Mutational analysis of a minibinder against heavy metal-associated isoprenylated plant protein 47-like

The target, taken from a flowering-plant heavy metal-associated isoprenylated plant protein 47-like, had the sequence: MHVRNISISGKFFLGSCRSPTIGISLGKDSKKMKRKIVMKVPMNCRKCQTKALKIATTVDGVNSVALGEEKDRVVVIGEGVDAFKLAKSLRKKFKAADIITVAEVK

The starting design was a 93-residue minibinder: GLKEIEIEIQRDEKGRYTIRIIAYDENGNEINQIQDQDNPPGEYEEALETIFELIKAILKKFNVKIISDEKIREFLREFAKSEEFKAVFEAEN

Predicted structure:
């Protein structure tokens, strides 16, 4: 075996948050379906990719952000995510941000 | 809210690395994830700066104000000292 996949993880513990907010609302399936949005964003550098990830993750409702298989794709999953607000946020720093697909996950 | 952020770095057989930042709530539920992938082989300093920026974005998103930039950098300095981290980025002899 010449080359192996190597992985490492570390945990950044935020410590004692002083708010034991008791969310009892488990079991009510009131959360709407997740929405998967694929964006086309010109990202031709590592810092550009990081910037796109930062912007997308801060948009309301976003739970997950990943770079797509193609280097100009950003994949966003979230609840109640507004694809146009996502595009608008990305366009603040990028020349373009086009919505490729919007799909609901049941 | 937010209780823990987990950083995962994986290196494939071509030396490219993937960074995953995963946020958990007080019950251990994943509440946010960011994946940066298909990165070319590179210096660990770029990876650390990427992780730093992504952690800051998550902290800002969840309105965590008690964690300073320096606290994040302190964590990353310790994370980068591990032999496992070095193994991800350093070439074998």
């Amino acid at each position: 075996m010449h080359v192996r996949n190597i992985s490492i993880s570390g945990k950044f513990f935020l410590g004692s948050c002083r708010s034991p907010t008791i969310g009892i609302s488990l079991g009510k399936d009131s959360k709407k379906m997740k929405r998967k949005i694929v964006m086309k964003v010109p990202m031709n550098c590592r810092k550009c990719q990081t910037k796109a990830l930062k912007i997308a993750t801060t948009v309301d409702g976003v739970n997950s952000v990943a770079l797509g298989e193609e280097k100009d794709r950003v994949v966003v999953i979230g609840e109640g995510v507004d694809a146009f607000k996502l595009a608008k946020s990305l366009r603040k720093k990028f020349k373009a941000a086009d919505i490729i697909t919007v799909a609901e996950v049941k | 809210g937010l209780k823990e952020i987990e950083i995962e770095i994986q290196r494939d057989e071509k030396g490219r690395y993937t960074i995953r930042i995963i946020a958990y709530d007080e019950n251990g539920n994943e509440i946010n994830q960011i994946q940066d992938q298909d990165n070319p082989p590179g210096e660990y300093e770029e990876a650390l700066e990427t992780i730093f920026e992504l952690i800051k974005a998550i902290l800002k998103k969840f309105n965590v104000k008690i964690i300073s930039d320096e606290k994040i950098r302190e964590f990353l300095r310790e994370f980068a000292k591990s032999e496992e981290f070095k193994a991800v980025f350093e070439a074998e002899n």

The binder's first strand paired with the target segment from Ile6 to Leu14, and its third strand with target Asn63, Val65 and Leu67. Its first helix lay against the target helix bearing Arg46, Leu53, Lys54 and Thr57, while its other helices covered target Ile6, Ile8 and Phe12. All structures and binding outcomes here were predicted by computer rather than measured. Each trial mutated the best design so far, termed the template. Residues belong to the binder unless assigned to the target.

Trial 1 introduced Glu6→Lys + Glu26→Ser + Leu54→Gln + Glu84→Pro. Glu6, Leu54 and Glu84 had rested against target Lys11, Leu53 and Ile8, respectively, and Glu26 had grazed target Cys17. The predicted effect on binding was strongly unfavorable. No reliable complex emerged, so the cause was uncertain, although a polar group at a hydrophobic contact and a proline in a helix were both plausible liabilities.

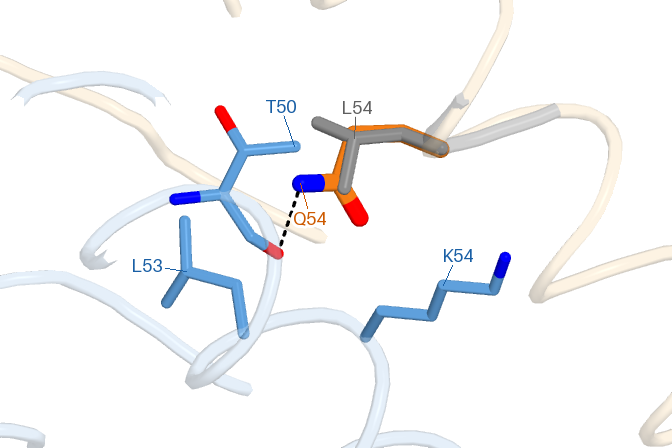
Leu54→Gln beside target Thr50, Leu53 and Lys54, with the old side chain gray, the new one orange and target residues blue. These views use one predicted model apiece and draw its polar contacts as dashes; the discussion ignores those that don't recur across predictions.

Trial 2 combined Asn32→Gly + Ile34→Met + Phe85→Lys. Asn32 had hydrogen-bonded to target Thr57, Ile34 had covered target Leu53 and Thr57, and Phe85 had brushed target Ile8. The variant was expected to bind far less avidly than the template. Met34 kept both contacts, but the binder shifted and lost its backbone bond to target Leu14. A flexible glycine in a strand, or a charge replacing an aromatic ring, may have unsettled the fold.

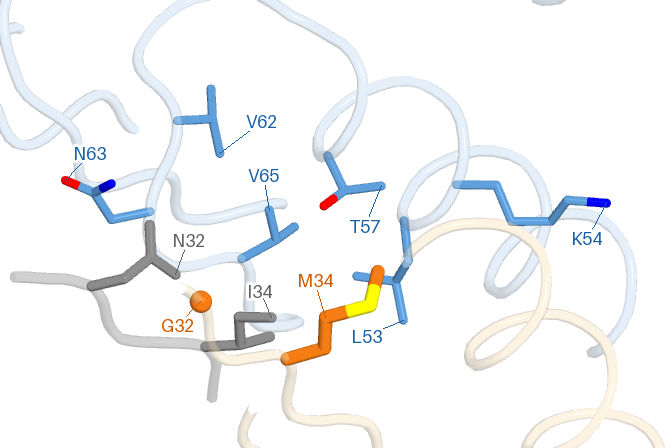
Ile34→Met + Asn32→Gly with target Leu53, Thr57, Asn63 and Val65.

In trial 3, Gln10→His + Asn32→Met replaced residues that had touched target Ser7 and hydrogen-bonded to target Thr57, respectively. The variant showed improved predicted binding and became the template. His10 hydrogen-bonded to target Ser7 and leaned on target Asn5, while Met32 spread across target Thr57 and Val62 through Val65. The long, pliable methionine appeared to suit this junction of helix and strand, though either mutation could have supplied the gain.

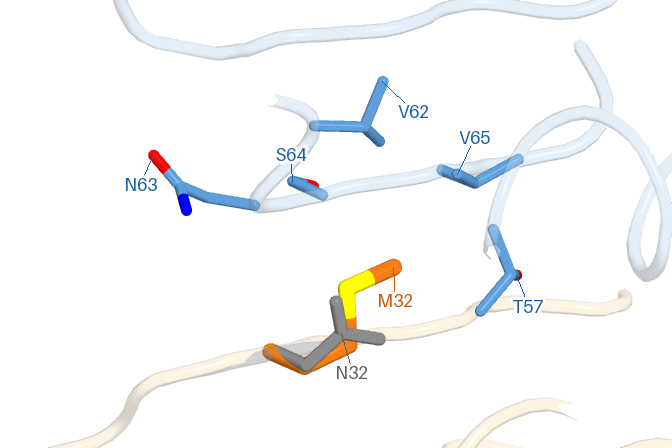
Asn32→Met with target Thr57 and Val62 through Val65.

Trial 4 tested Lys3→Gln + Gln33→Arg + Ile67→Val. Lys3 had paired with target Leu14 and Gln33 with target Asn63 and Val65, while Ile67 had met target Phe12. The mutations were predicted to leave complex formation about the same. These contacts all survived, presumably because strand pairing uses backbone atoms and valine preserves a branched hydrocarbon surface.

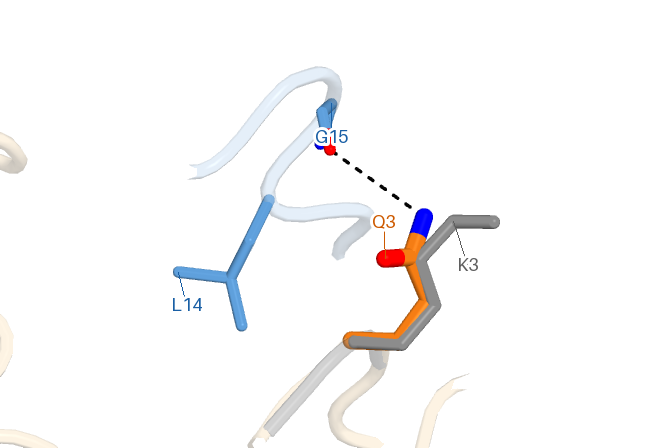
Lys3→Gln beside target Leu14 and Gly15.

Trial 5 made Glu13→Ala + Tyr17→Lys + Asp38→Glu. The backbones of Glu13 and Asp38 had bonded to target Asn5 and Lys71, and Tyr17 had skimmed target Arg46. The computed effect was neutral. Ala13 retained only glancing contacts and the other two made no lasting ones, suggesting that these peripheral interactions contributed little.

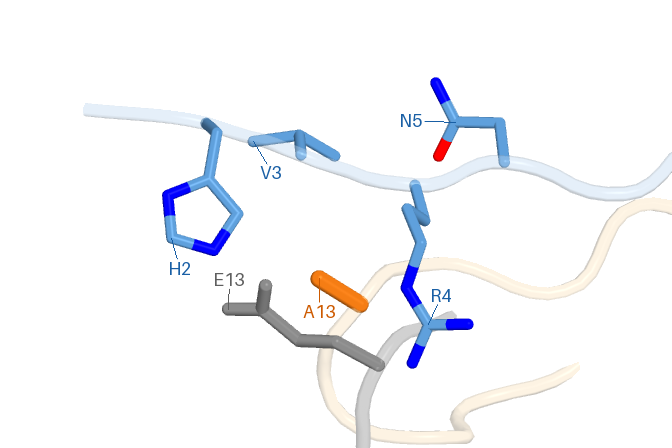
Glu13→Ala near target Val3, Arg4 and Asn5.

Trial 6 comprised Lys3→Arg + Glu4→Leu + Glu53→Lys. Lys3 had paired with target Leu14, Glu4 had lain against target Lys11 and Phe13, and Glu53 had formed a salt bridge with target Lys54. This binder was expected to bind about as avidly as the template. Arg3 reached target Gly15 and Cys17, Leu4 added target Phe12, and the salt bridge disappeared. Either the bridge mattered little or the gains offset it.

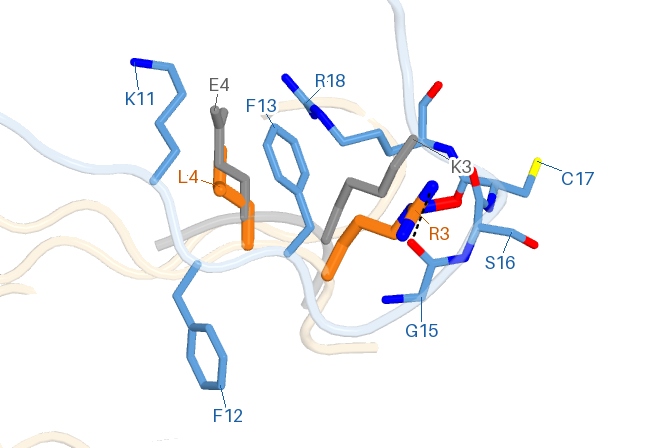
Lys3→Arg + Glu4→Leu with target Lys11, Phe12, Phe13, Gly15 and Cys17.

Trial 7 introduced Ile9→Pro + Met32→Leu + Asp36→Pro. Ile9 had paired with target Ile8, Met32 had covered the patch beside target Thr57, and Asp36 had engaged target Arg46 and Leu53. Modelled binding was essentially unchanged. Yet the binder shifted, Leu32 reached only target Val62 and Asn63, and Pro9, lacking an amide hydrogen, lost its pairing. New contacts from Gln37 to target Arg46, Gln49 and Thr50 may have compensated.

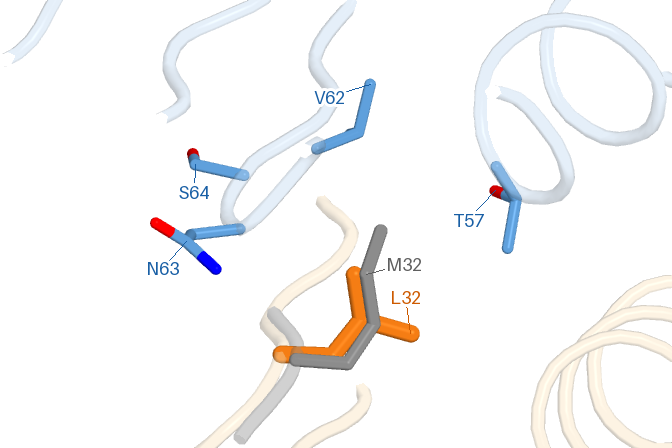
Met32→Leu near target Thr57, Val62, Asn63 and Ser64, with the old binder superimposed on the new pose.

Trial 8 applied Ile34→Gln + Gln35→Phe + Gln37→Thr to the third strand. Ile34 had covered target Leu53 and Thr57, Gln35 had paired with target Val65 and Leu67, and Gln37 had bonded to target Leu67 and Lys71. The set was predicted to disfavor complex formation. Phe35 kept the pairing, but Gln34 traded packing for a hydrogen bond to target Thr57, and Thr37 lost both bonds. Either loss could have been responsible.

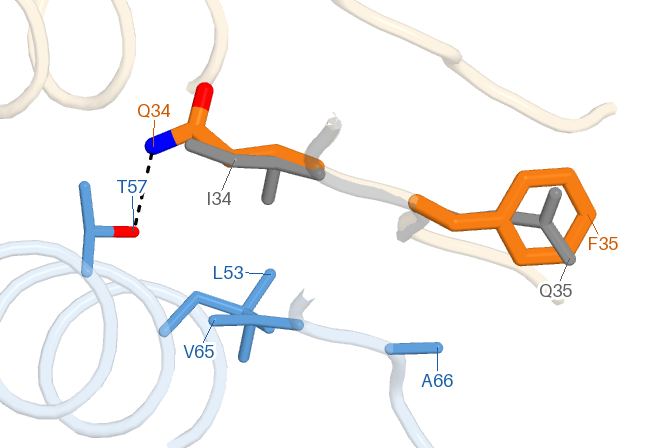
Gln35→Phe + Ile34→Gln with target Leu53, Thr57, Val65 and Ala66.

Trial 9 combined Ile7→Leu + Arg11→Lys + Ile34→Gln + Glu53→Lys. Ile7 and Arg11 had paired with target Gly10 and Ile6, while Ile34 and Glu53 had contacted the target helix. The prediction was strongly unfavorable, and the binder could not be placed reliably. Glu53→Lys had been tolerated earlier, whereas Ile34→Gln again accompanied a decline, hinting without proof that target Leu53 preferred a nonpolar neighbor.

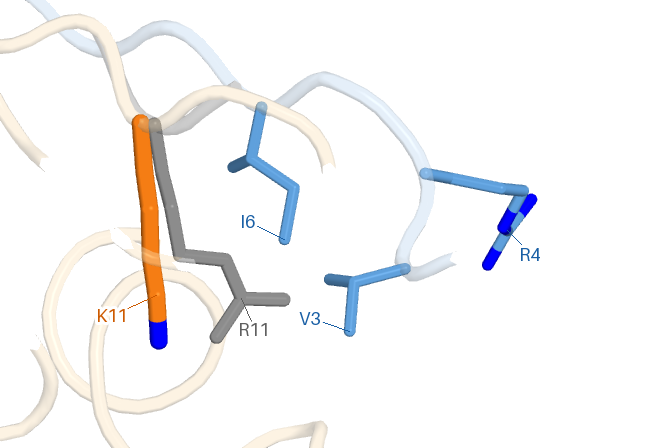
Arg11→Lys near target Val3, Arg4 and Ile6, with the variant superimposed on the template's pose.

Trial 10 tested Glu8→Gln + Asp38→Glu + Glu92→Pro. Glu8 had grazed target Ile8 and Ser9, Asp38 had bonded to target Lys71, and Glu92 had brushed target Met1. The variant was expected to bind roughly as well as the template. Gln8 remained marginal and the other two made no persistent contact, consistent with minor roles at the rim.

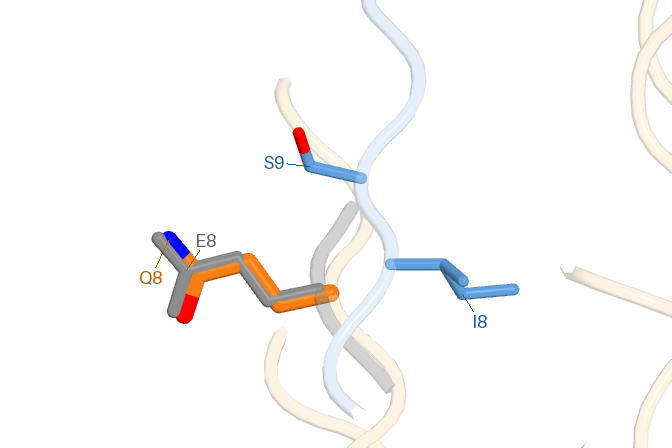
Glu8→Gln beside target Ile8 and Ser9.

Trial 11 made Glu13→Lys + Ile19→Lys + Lys71→Arg. Glu13 had bonded through its backbone to target Asn5, Ile19 had just reached target Arg46, and Lys71 had rested on target Phe12. The variant showed little change in predicted binding. Lys13 kept its bond, and Arg71 added one to the backbone of target Phe13. Lys19 brought a like charge near target Arg46, perhaps balanced by a new salt bridge from Asp38 to that arginine.

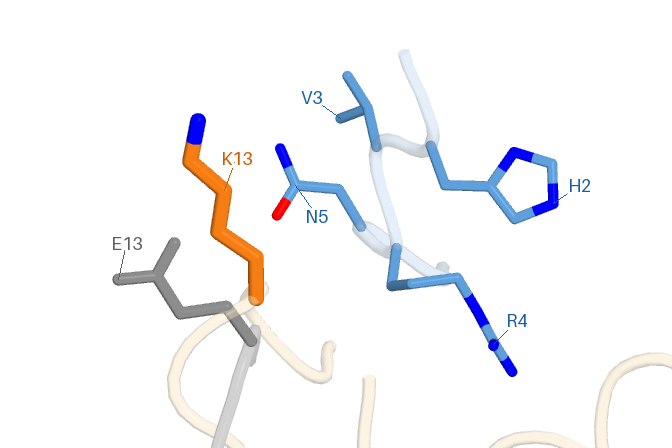
Glu13→Lys near target Val3, Arg4 and Asn5.

In trial 12, Asn39→Leu + Phe79→Met replaced a hydrogen-bond partner of target Arg46 and a ring covering target Ile8 through Gly10. Complex formation was predicted to be largely unaffected. Leu39 lay against target Arg46 and Met79 met target Phe12, while the first strand slipped register, pairing Ile5 with target Ser7 and Ser9. The alternative pairing may have substituted for the original.

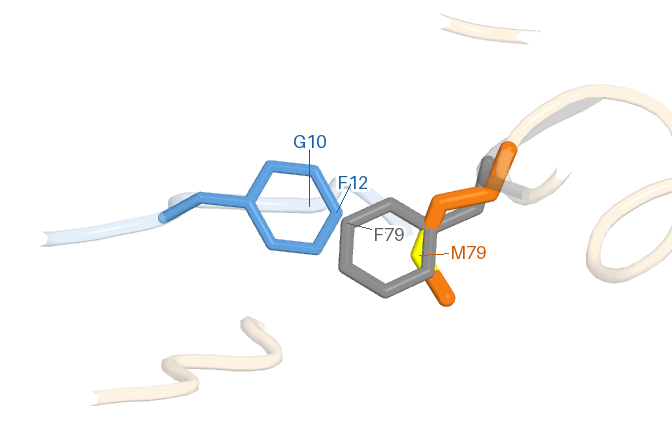
Phe79→Met with target Gly10 and Phe12, with the old binder superimposed on the new pose.

Trial 13 comprised Ile7→Val + Glu8→Gln + Arg11→Leu + Asp36→Met. The first three had lain along the target strand from Ile6 to Gly10, and Asp36 had touched target Leu53 and formed a salt bridge with target Arg46. The computed effect was neutral. Strand pairing held, Leu11 contacted target Ile6, and Met36 covered target Leu53 and Leu67, so nonpolar packing possibly made up for the lost charge pair.

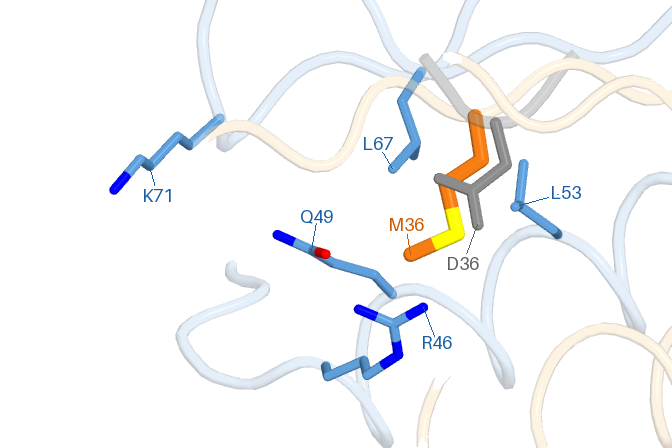
Asp36→Met among target Arg46, Leu53, Leu67 and Lys71.

Trial 14 introduced Glu4→Met + Ile9→Leu + Gln35→Glu + Asn39→Leu. Glu4 had touched target Lys11 and Phe13, Ile9 target Ile8, Gln35 target Val65 through Leu67, and Asn39 target Arg46. The variant was expected to bind more avidly than the template and replaced it. The new residues largely kept the same partners, with Leu39 exchanging a hydrogen bond for packing. Nearby, Asp36 gained a salt bridge to target Lys71 and Gln37 paired with the backbone of target Leu67. A better-seated third strand may have explained the gain, but no single mutation could be credited.

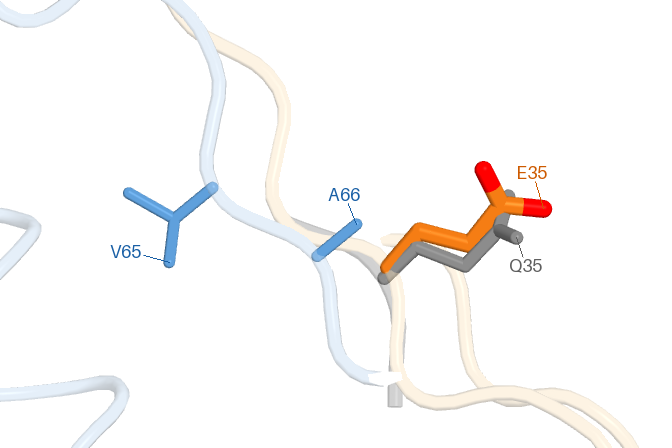
Gln35→Glu beside target Val65 and Ala66.

Trial 15 tested Glu26→Ser + Lys71→Arg + Ile72→Met. Glu26 had made no lasting contact, whereas Lys71 and Ile72 had both rested on target Phe12. The variant showed sharply reduced predicted binding. Met72 stayed on that ring but Arg71 left it, and the newly gained bonds of Asp36 and Gln37 disappeared. The local contacts did not explain so large a decline, since Lys71→Arg had been tolerated in trial 11. Glu26→Ser had also accompanied the decline in trial 1 but was never tested alone.

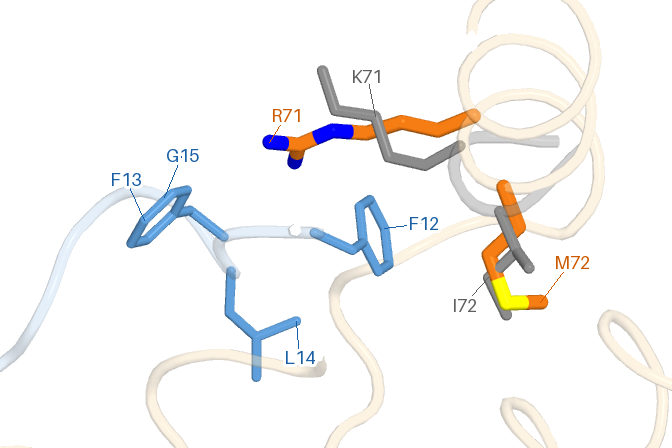
Lys71→Arg + Ile72→Met with target Phe12, Phe13 and Leu14.

Trial 16 combined Arg11→Lys + Gly15→Tyr + Ala47→Glu. Arg11 had paired with and leaned on target Ile6, while the other two had no stable partner. The mutations were predicted to favor complex formation and were retained. Lys11 preserved its contacts, Tyr15 reached target Val3, and Glu47 formed a salt bridge with target Arg46. The added contacts offered a likely explanation, though their effects were not separated.

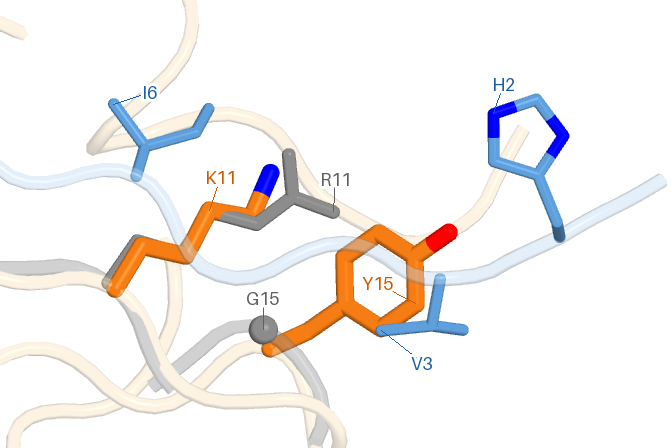
Arg11→Lys + Gly15→Tyr with target His2, Val3 and Ile6.

The best design carried the mutations of trials 3, 14 and 16 and was predicted to bind far better than the start, through a confidently modelled interface: GLKMIEIELHKDEKYRYTIRIIAYDENGNEIMQIEDQDLPPGEYEEELETIFELIKAILKKFNVKIISDEKIREFLREFAKSEEFKAVFEAEN

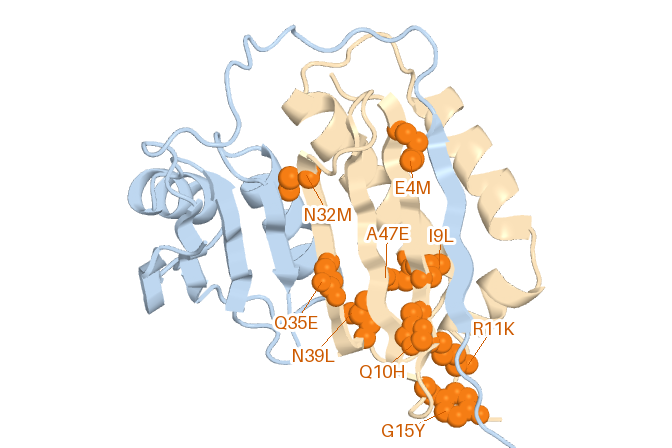
The final complex, with the target pale blue, the binder pale orange and side chains differing from the start as orange spheres.

Overall, the predictions favored a binder that paired with both target strands, through residues 3 to 11 and 33 to 37, and surrounded those backbone bonds with nonpolar packing. The favored arrangement placed methionine at 32, aliphatic residues at 34 and 54 against target Leu53, hydrophobic residues at 55, 67, 72 and 75 around target Phe12, and Leu9 and Phe79 over target Ile8. Histidine at 10, an aromatic ring at 15 and acidic residues at 36 and 47 facing target Arg46 completed it, although these preferences were inferred from grouped mutations and contacts. Positions 3, 8, 13 and 38 tolerated substitution. The predictions argued against combinations that put glutamine at 34 or 54, glycine at 32, or proline or lysine at the tested third-helix sites, and against changing 26, 71 and 72 together.